Tuning a minibinder against a PemK/MazF family toxin

The surface covered by this binder spans two helices of the target and the strands and loops beside them. The target is a PemK/MazF family toxin from a type II toxin-antitoxin system of a Deltaproteobacteria bacterium, and the binder is a helical protein of 70 residues.

Target sequence: MPVGVPRRWHVYVVDREPRVGTKPGKQRPCLAIQPVEFGEAGLRSTVVLPTTTRLVRGEAFPLRVRVPAGVCRLAKDSDILIDQILARDNDLFRKDLGILPEGLQQEVRSALTEFLDLA

Starting binder: NEEEYFSDSQYEALAAIARRAIDYIFKDDPEKREEFMKKVNELEEKKAPVSEMQEFAMVVIVLYAIKENQ

The two are predicted to dock like this:
Amino acid sequence: MPVGVPRRWHVYVVDREPRVGTKPGKQRPCLAIQPVEFGEAGLRSTVVLPTTTRLVRGEAFPLRVRVPAGVCRLAKDSDILIDQILARDNDLFRKDLGILPEGLQQEVRSALTEFLDLA
Amino acid sequence: NEEEYFSDSQYEALAAIARRAIDYIFKDDPEKREEFMKKVNELEEKKAPVSEMQEFAMVVIVLYAIKENQ
Repeated sequence: MPVGVPRRWHVYVVDREPRVGTKPGKQRPCLAIQPVEFGEAGLRSTVVLPTTTRLVRGEAFPLRVRVPAGVCRLAKDSDILIDQILARDNDLFRKDLGILPEGLQQEVRSALTEFLDLA
Repeated sequence: NEEEYFSDSQYEALAAIARRAIDYIFKDDPEKREEFMKKVNELEEKKAPVSEMQEFAMVVIVLYAIKENQ
């Protein structure tokens, strides 16, 4: 089932970049931070923050926000990568993993604020 | 060298959404609010390519997401 227009604060399985040619696409969970109204009005890309299961030890704020396994159906502990803001074509969004809990939404907002020096 | 464009109704809808976001982001900074409003008006008037609209939208979207932290 297509996911439709991606919704803000939902985590989605997103194809990294399906290549024309020989390599299978790679998928990763990404947090959508774009209000749905932009896509509903016709914008065909959605702004996301990707995740990684390659965790770091020690201080990660503001570059990472930890999402425990089980949240948004994630199989493993993951970090949202605050410094890797990017847009992905809506056609690359494969599955809605659910909405990020509000406490984690707040952590992401705080990390973005600190990373961009907008306190 | 091929640019994509929105329909007229899409430009109107996107501009309206961006203006609402800009009002919220810069409710306490009328100089910045006016600066961003002028940019939206410019992009709508010239019917900017989708690529240019996406670049501006990304800035607005990130600022909007951050503003709710304040």

All structures and outcomes here were computed, not measured. Each round mutated the working design, meaning the best binder so far, and was compared with it.

Round 1 tried Ala18Phe in the binder's first helix. The starting design had no reliable docked position, so Ala18 had no assignable partners. The predicted effect on target engagement was negligible. Phe18 rested against the target's Phe38, a reasonable aromatic pairing, but the starting design stayed.

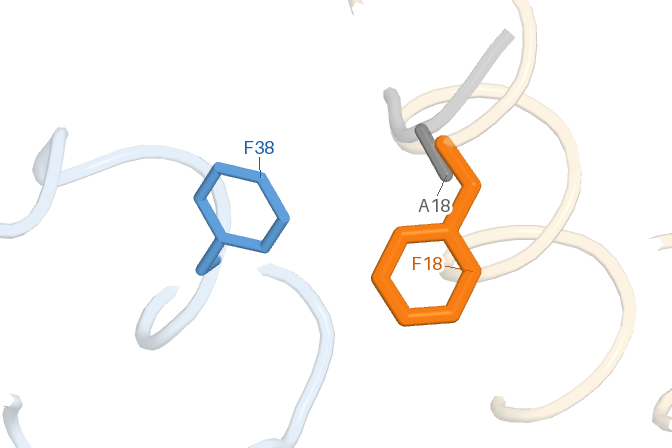
Ala18Phe beside target Phe38, with the old side chain gray, the new one orange and target residues blue. Here and below, any dashes link polar atoms that lie close in one sampled model; the text counts only contacts that most of the models share.

Round 2 combined Ile17Gln/Gln70Met, in the first helix and at the C-terminus, both without known contacts. The predicted advantage went to the working design. The variant could not be placed confidently either, leaving the cause unclear.

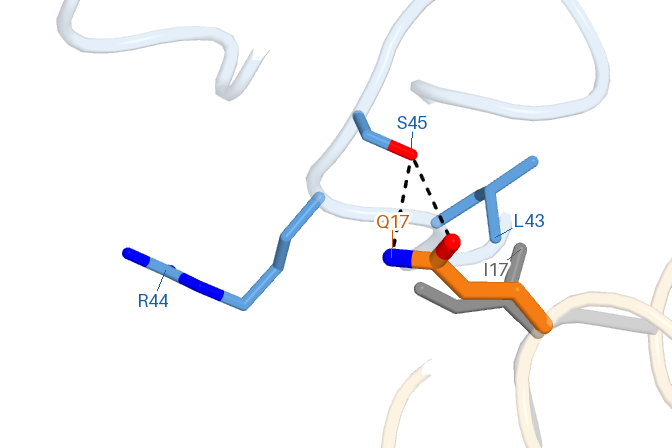
Ile17Gln with target Leu43, Arg44 and Ser45, the old binder overlaid on the new pose.

Round 3 put Ala57Lys/Glu68Trp into the third helix, again with no established partners. Predicted binding suffered. Both changes added bulk and made the helix more positive, but without a trustworthy complex neither could be blamed.

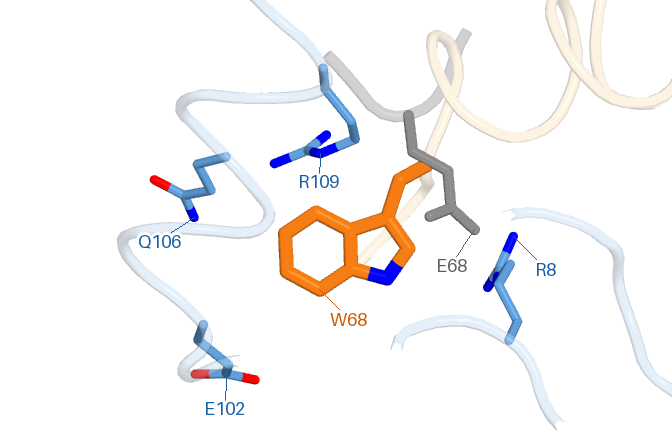
Glu68Trp with target Arg8, Glu102, Gln106 and Arg109.

Round 4 tested Glu4Thr/Ile66His, in the N-terminal loop and third helix of the same unplaced binder. Computed binding went down. The docking remained uncertain and offered no explanation.

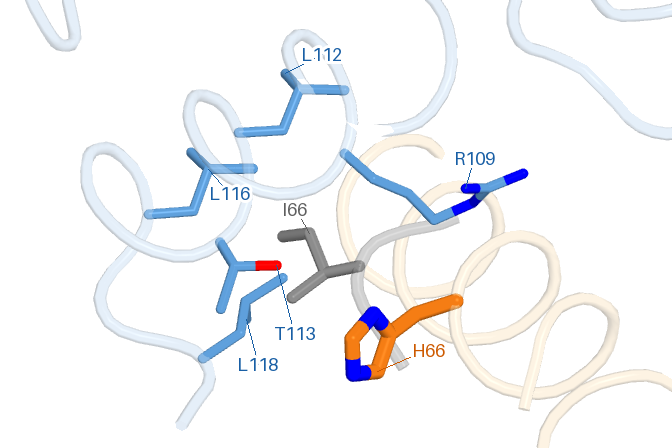
Ile66His with target Arg109, Leu112, Thr113 and Leu116.

Round 5 paired Ala18Phe/Asn69Thr, the latter near the end of the third helix and also without known partners. Engagement likely strengthened, and this became the working design. Phe18 met the target's Phe38, while Thr69 grazed its Arg109. Since Ala18Phe alone had tied, Asn69Thr apparently mattered, by itself or together with the new ring.

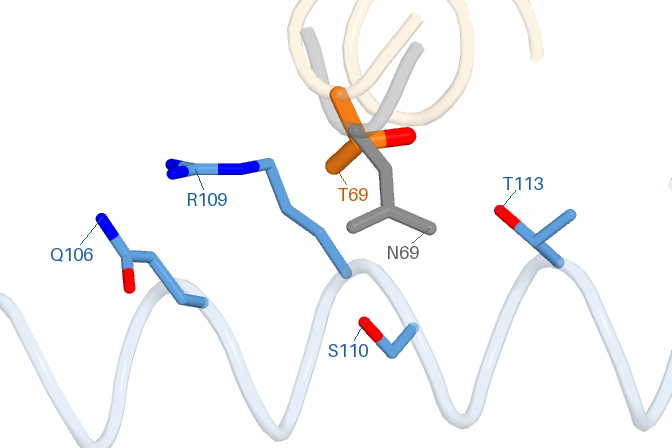
Asn69Thr with target Gln106, Arg109, Ser110 and Thr113.

Round 6 was Ala57Met, at a third-helix alanine lying against the target's Leu43. Predicted binding dropped, and the complex lost its well-defined pose. The helix may approach too closely here to fit a long side chain, which would also agree with the earlier lysine result.

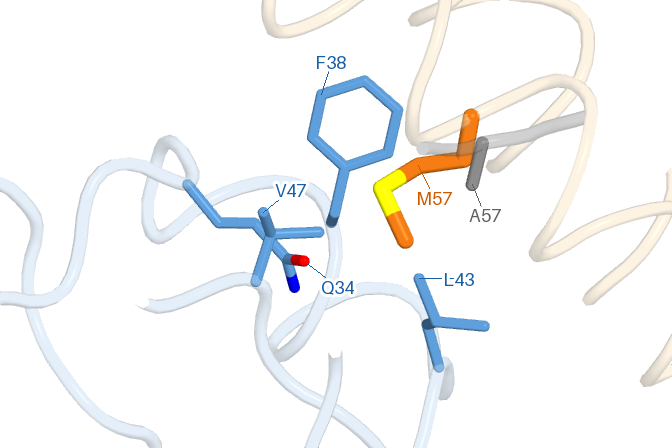
Ala57Met with target Gln34, Phe38, Leu43 and Val47.

Round 7 made Leu14Met/Ile61Leu. Leu14, in the first helix, touched the target's Ala41 and Leu43, while Ile61, in the third, touched its Gln34, Phe38 and Val47. Modelled engagement was greatly reduced, and no dependable pose remained. Both swaps preserved hydrophobicity, so shape probably mattered at one or both sites.

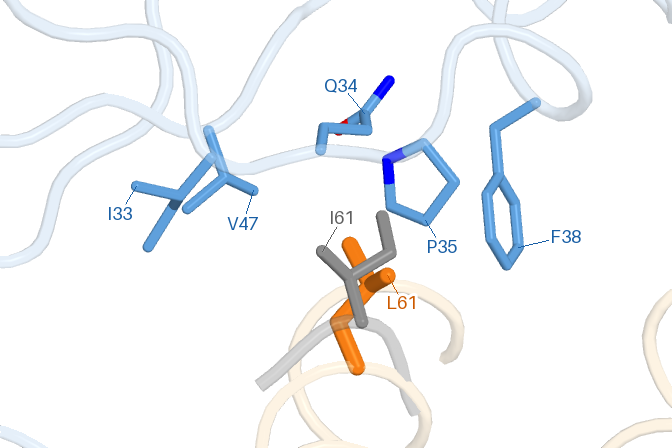
Ile61Leu with target Ile33, Gln34, Pro35, Phe38 and Val47.

Round 8 introduced Ile17Phe/Ile66Tyr. Ile17 lay on the target's Glu37 and Phe38, and Ile66 on its Leu112, Thr113 and Leu116. The prediction favored the working design by a wide margin. The variant's placement became uncertain, perhaps because at least one ring was too bulky to lie against the target's helices.

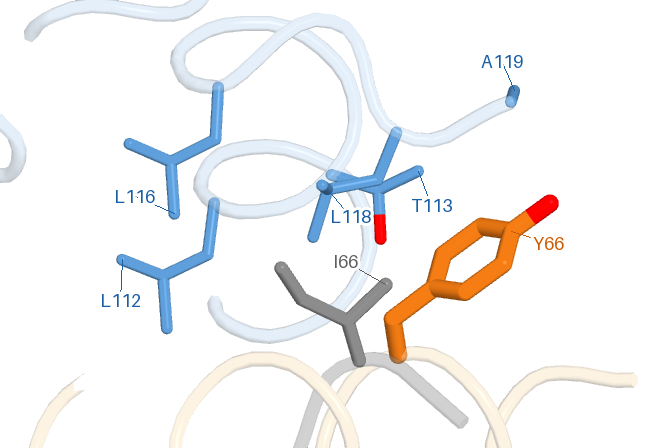
Ile66Tyr with target Leu112, Thr113, Leu116 and Leu118.

Round 9 tried Met58Thr in the third helix, where methionine reached the target's Val47, Ile85, Leu86 and Ala87. Predicted binding improved, and the mutation was kept. Thr58 touched only Val47 of those. The binder's Ile61 gained the target's Ile33, while Ala57 left the target's Leu43. The shorter side chain may have let the helix settle better despite touching less.

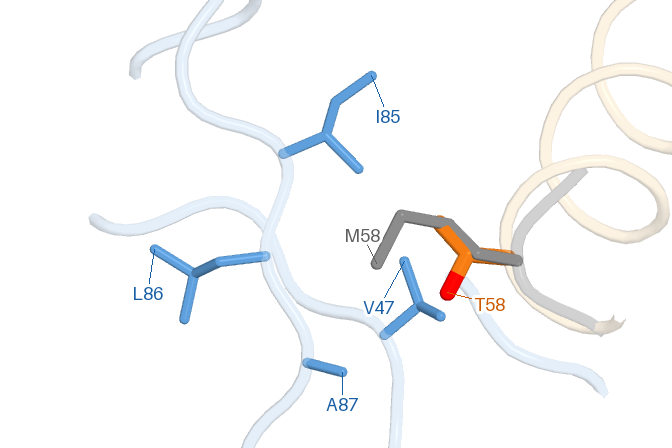
Met58Thr with target Val47, Ile85, Leu86 and Ala87.

Round 10 made Ile61Thr, at a residue now surrounded by the target's Ile33, Gln34, Pro35, Phe38 and Val47. Computed binding rose sharply, and this was carried forward. Thr61 kept all those neighbors except Phe38, which now met the binder's Ala21 and Ala57, and the binder's Gln54 gained a hydrogen bond to the target's Gln34. Threonine is beta-branched like isoleucine but smaller and more polar, so it plausibly allowed closer seating on this partly polar patch.

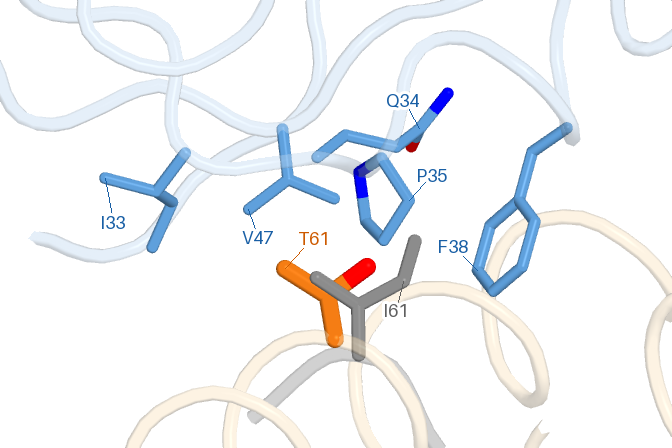
Ile61Thr with target Ile33, Gln34, Pro35, Phe38 and Val47.

Round 11 tested Met53Lys/Glu68Gln in the third helix. Met53 only brushed the target's Leu43, while Glu68 formed a salt bridge with its Arg8 and leaned on its Arg109. Engagement likely weakened a great deal. Lys53 still brushed Leu43, but Gln68 lost the bridge and hardly reached Arg109. Removing an acid between two arginines is a plausible cause, though the added lysine could have contributed.

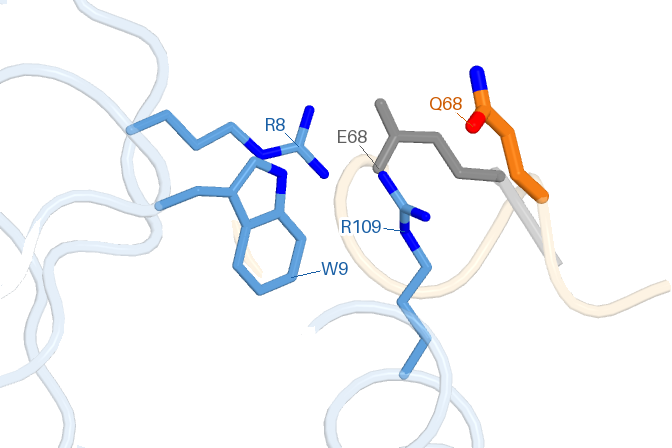
Glu68Gln with target Arg8, Trp9 and Arg109.

Round 12 combined Ala13Phe/Ile66Gln. Ala13, in the first helix, grazed the target's Ala41, and Ile66 sat on its Thr113 and Leu116. Predicted binding fell steeply. Both replacements kept the same partners, so the contacts did not explain it. A polar amide against leucine might be costly, as might the extra ring.

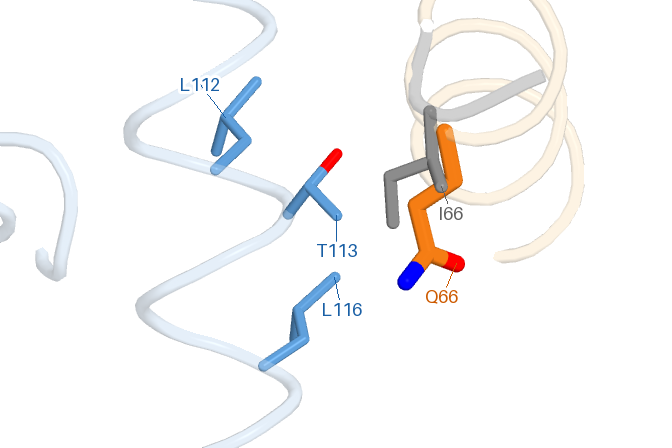
Ile66Gln with target Leu112, Thr113 and Leu116.

Round 13 tried Thr58Leu/Ile66Thr, changing the residues over the target's Val47 and its Thr113 and Leu116, respectively. Modelled engagement was much lower than the working design's. Leu58 still met Val47, while Thr66 lost Leu116 and touched the target's Leu112, Thr113 and Leu118. Renewed bulk at 58 or reduced hydrophobic cover at 66 could each be responsible.

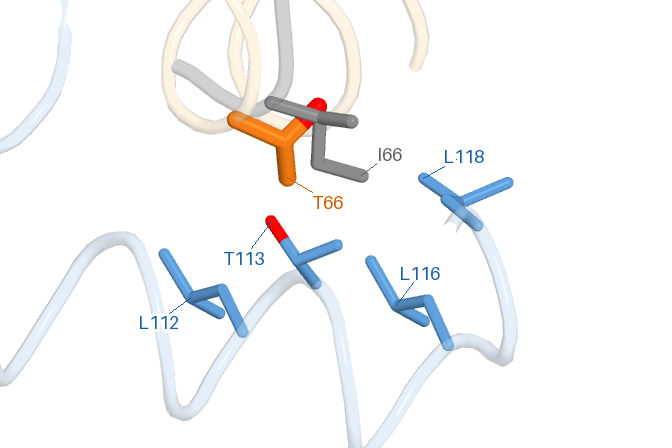
Ile66Thr with target Leu112, Thr113, Leu116 and Leu118.

Round 14 made Val50Met/Tyr64Phe, at third-helix residues resting on the target's Arg44 and Arg8, respectively. The prediction was a tie, and the working design stayed. Both contacts survived, suggesting that the tyrosine hydroxyl was dispensable. The binder's Tyr5 and Phe6 left the target's Arg44, and Ala21 left its Phe38, without evident net cost.

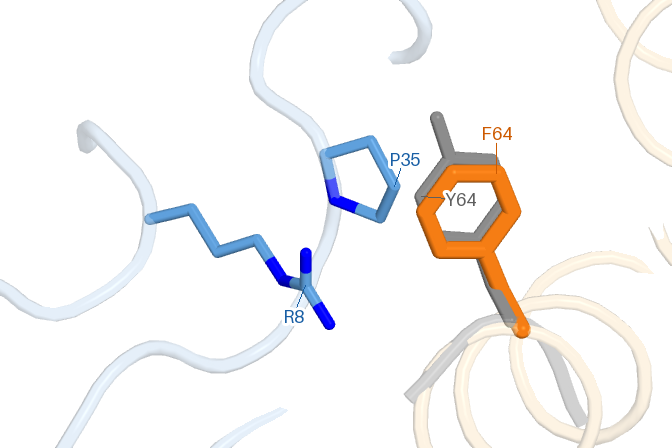
Tyr64Phe with target Arg8 and Pro35.

Round 15 put Leu14Ile/Ala21Leu into the first helix. Leu14 contacted the target's Ala41 and Leu43, and Ala21 its Phe38. Predicted binding improved, and both mutations were adopted. Ile14 and Leu21 now both lay against Phe38, and the binder's Tyr64 and Ile66 gained the target's Pro35 and Leu112, respectively. Fuller hydrophobic enclosure of Phe38 probably outweighed lost contacts with the target's Arg44, although neither mutation was tested alone.

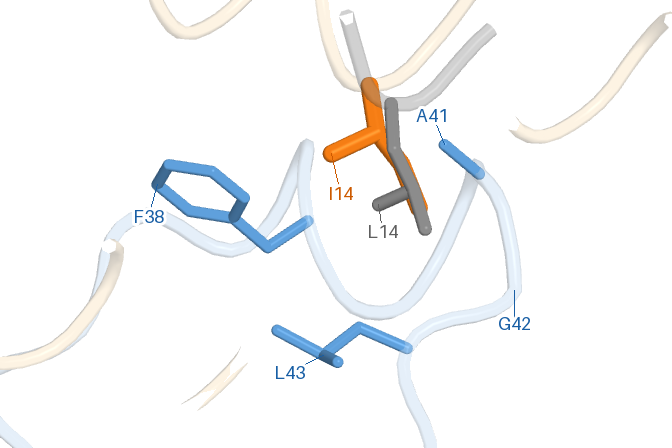
Leu14Ile with target Phe38, Ala41, Gly42 and Leu43.

Round 16 was Ala65His, at a third-helix alanine in light contact with the target's Arg8, Arg109 and Leu112. Computed binding went down. His65 hydrogen-bonded to the target's Arg8 and Ile33 backbone and pressed on its Trp9 and Leu112, but the binder's Thr61 lost the target's Gln34 and Val47. The ring may have propped the helix away from more valuable contacts.

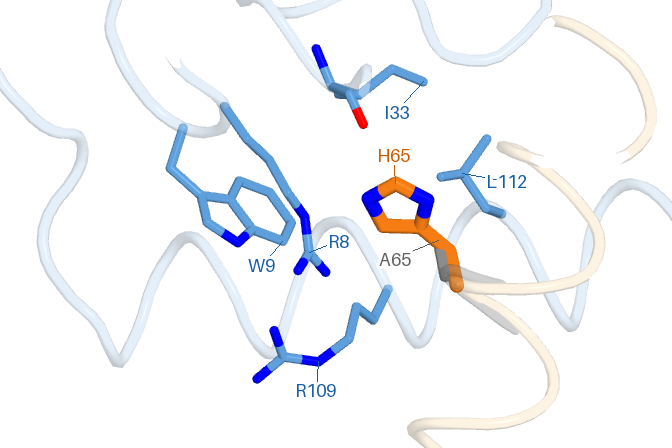
Ala65His with target Arg8, Trp9, Ile33, Arg109 and Leu112.

Round 17 tried Ile14Val, shortening a residue that lay on the target's Phe38. Engagement likely held steady, and isoleucine was retained. Val14 still reached the ring, so either beta-branched side chain seemed adequate.

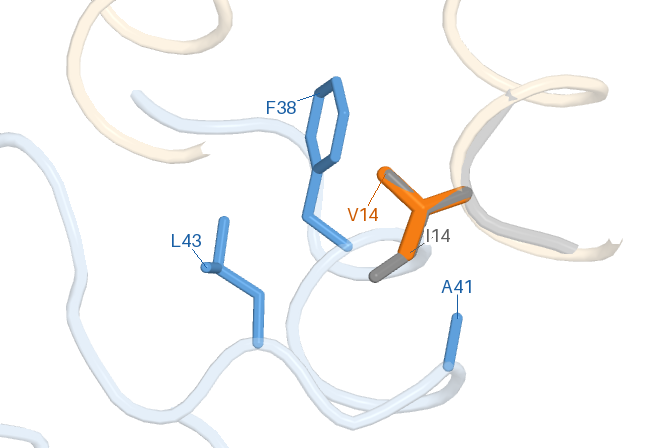
Ile14Val with target Phe38, Ala41 and Leu43.

Round 18 combined Ile17Met/Tyr64Trp. Ile17 touched the target's Glu37 and Phe38, and Tyr64 its Arg8 and Pro35. Predicted binding dropped heavily. Met17 traded Glu37 for the target's Ala41, Trp64 lost Arg8, and the binder's Ile14 came off Phe38. Either mutation could have disturbed the fit, and regained contacts with the target's Arg44 did not compensate.

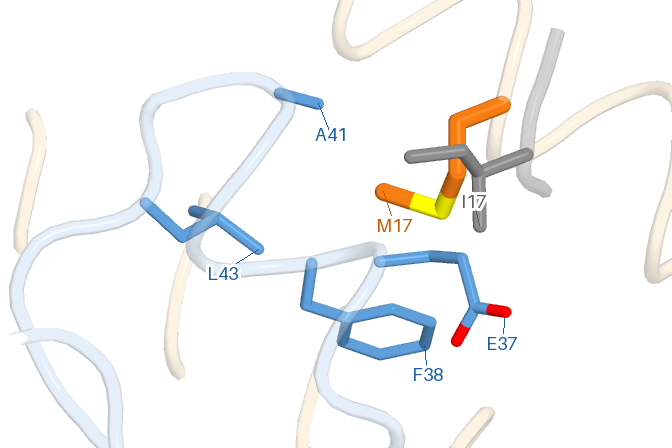
Ile17Met with target Glu37, Phe38, Ala41 and Leu43.

Round 19 made Glu4Asp/Phe6Leu in the N-terminal loop, where Glu4 formed a salt bridge with the target's Arg44 and Phe6 covered its Leu43. Modelled engagement was comparable to the working design's, which was kept. Asp4 and Leu6 merely skimmed the target's Arg44 and Gly42, respectively, while the binder's Ile14 picked up Leu43. The loop's contacts therefore looked expendable or replaceable.

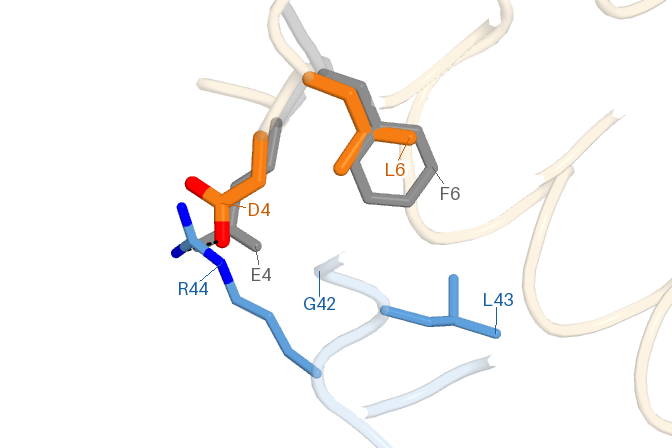
Glu4Asp/Phe6Leu with target Gly42, Leu43 and Arg44.

The best design overall came from round 15 and carried Leu14Ile/Ala18Phe/Ala21Leu/Met58Thr/Ile61Thr/Asn69Thr. It had a confidently modelled interface and was predicted to bind far better than the start.

Final binder: NEEEYFSDSQYEAIAAIFRRLIDYIFKDDPEKREEFMKKVNELEEKKAPVSEMQEFATVVTVLYAIKETQ

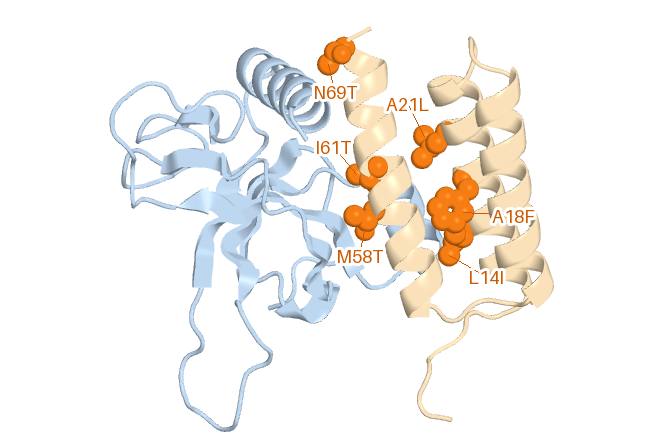
The final complex, with the target pale blue, the binder pale orange and side chains that differ from the start as orange spheres.

For this target, the predictions favor a hydrophobic first-helix face around the target's Phe38, built from isoleucine or valine at 14, Ile17, Phe18 and Leu21, with the binder's Arg20 pairing with the target's Glu37. Along the third helix they favor small side chains: alanine at 57 and 65, and threonine at 58 and especially 61, over the target's Val47 and its Ile33 to Pro35 stretch. The binder's Gln54 supplies hydrogen bonds to the target's Gln34 and Ser45.

Further along, the predictions favor tyrosine or phenylalanine at 64 and glutamate at 68 beside the target's Arg8, Thr69 against its Arg109, and Ile66 on its Leu112, Thr113 and Leu116. Every replacement of the binder's Ile17, Ile66 or Glu68 fared worse, though always alongside another mutation, so those preferences are less certain. The clearest thing to avoid is extra bulk at 57 or 65, even when it adds hydrogen bonds, as histidine did at 65. Contacts with the target's Arg44 appear to be a low priority.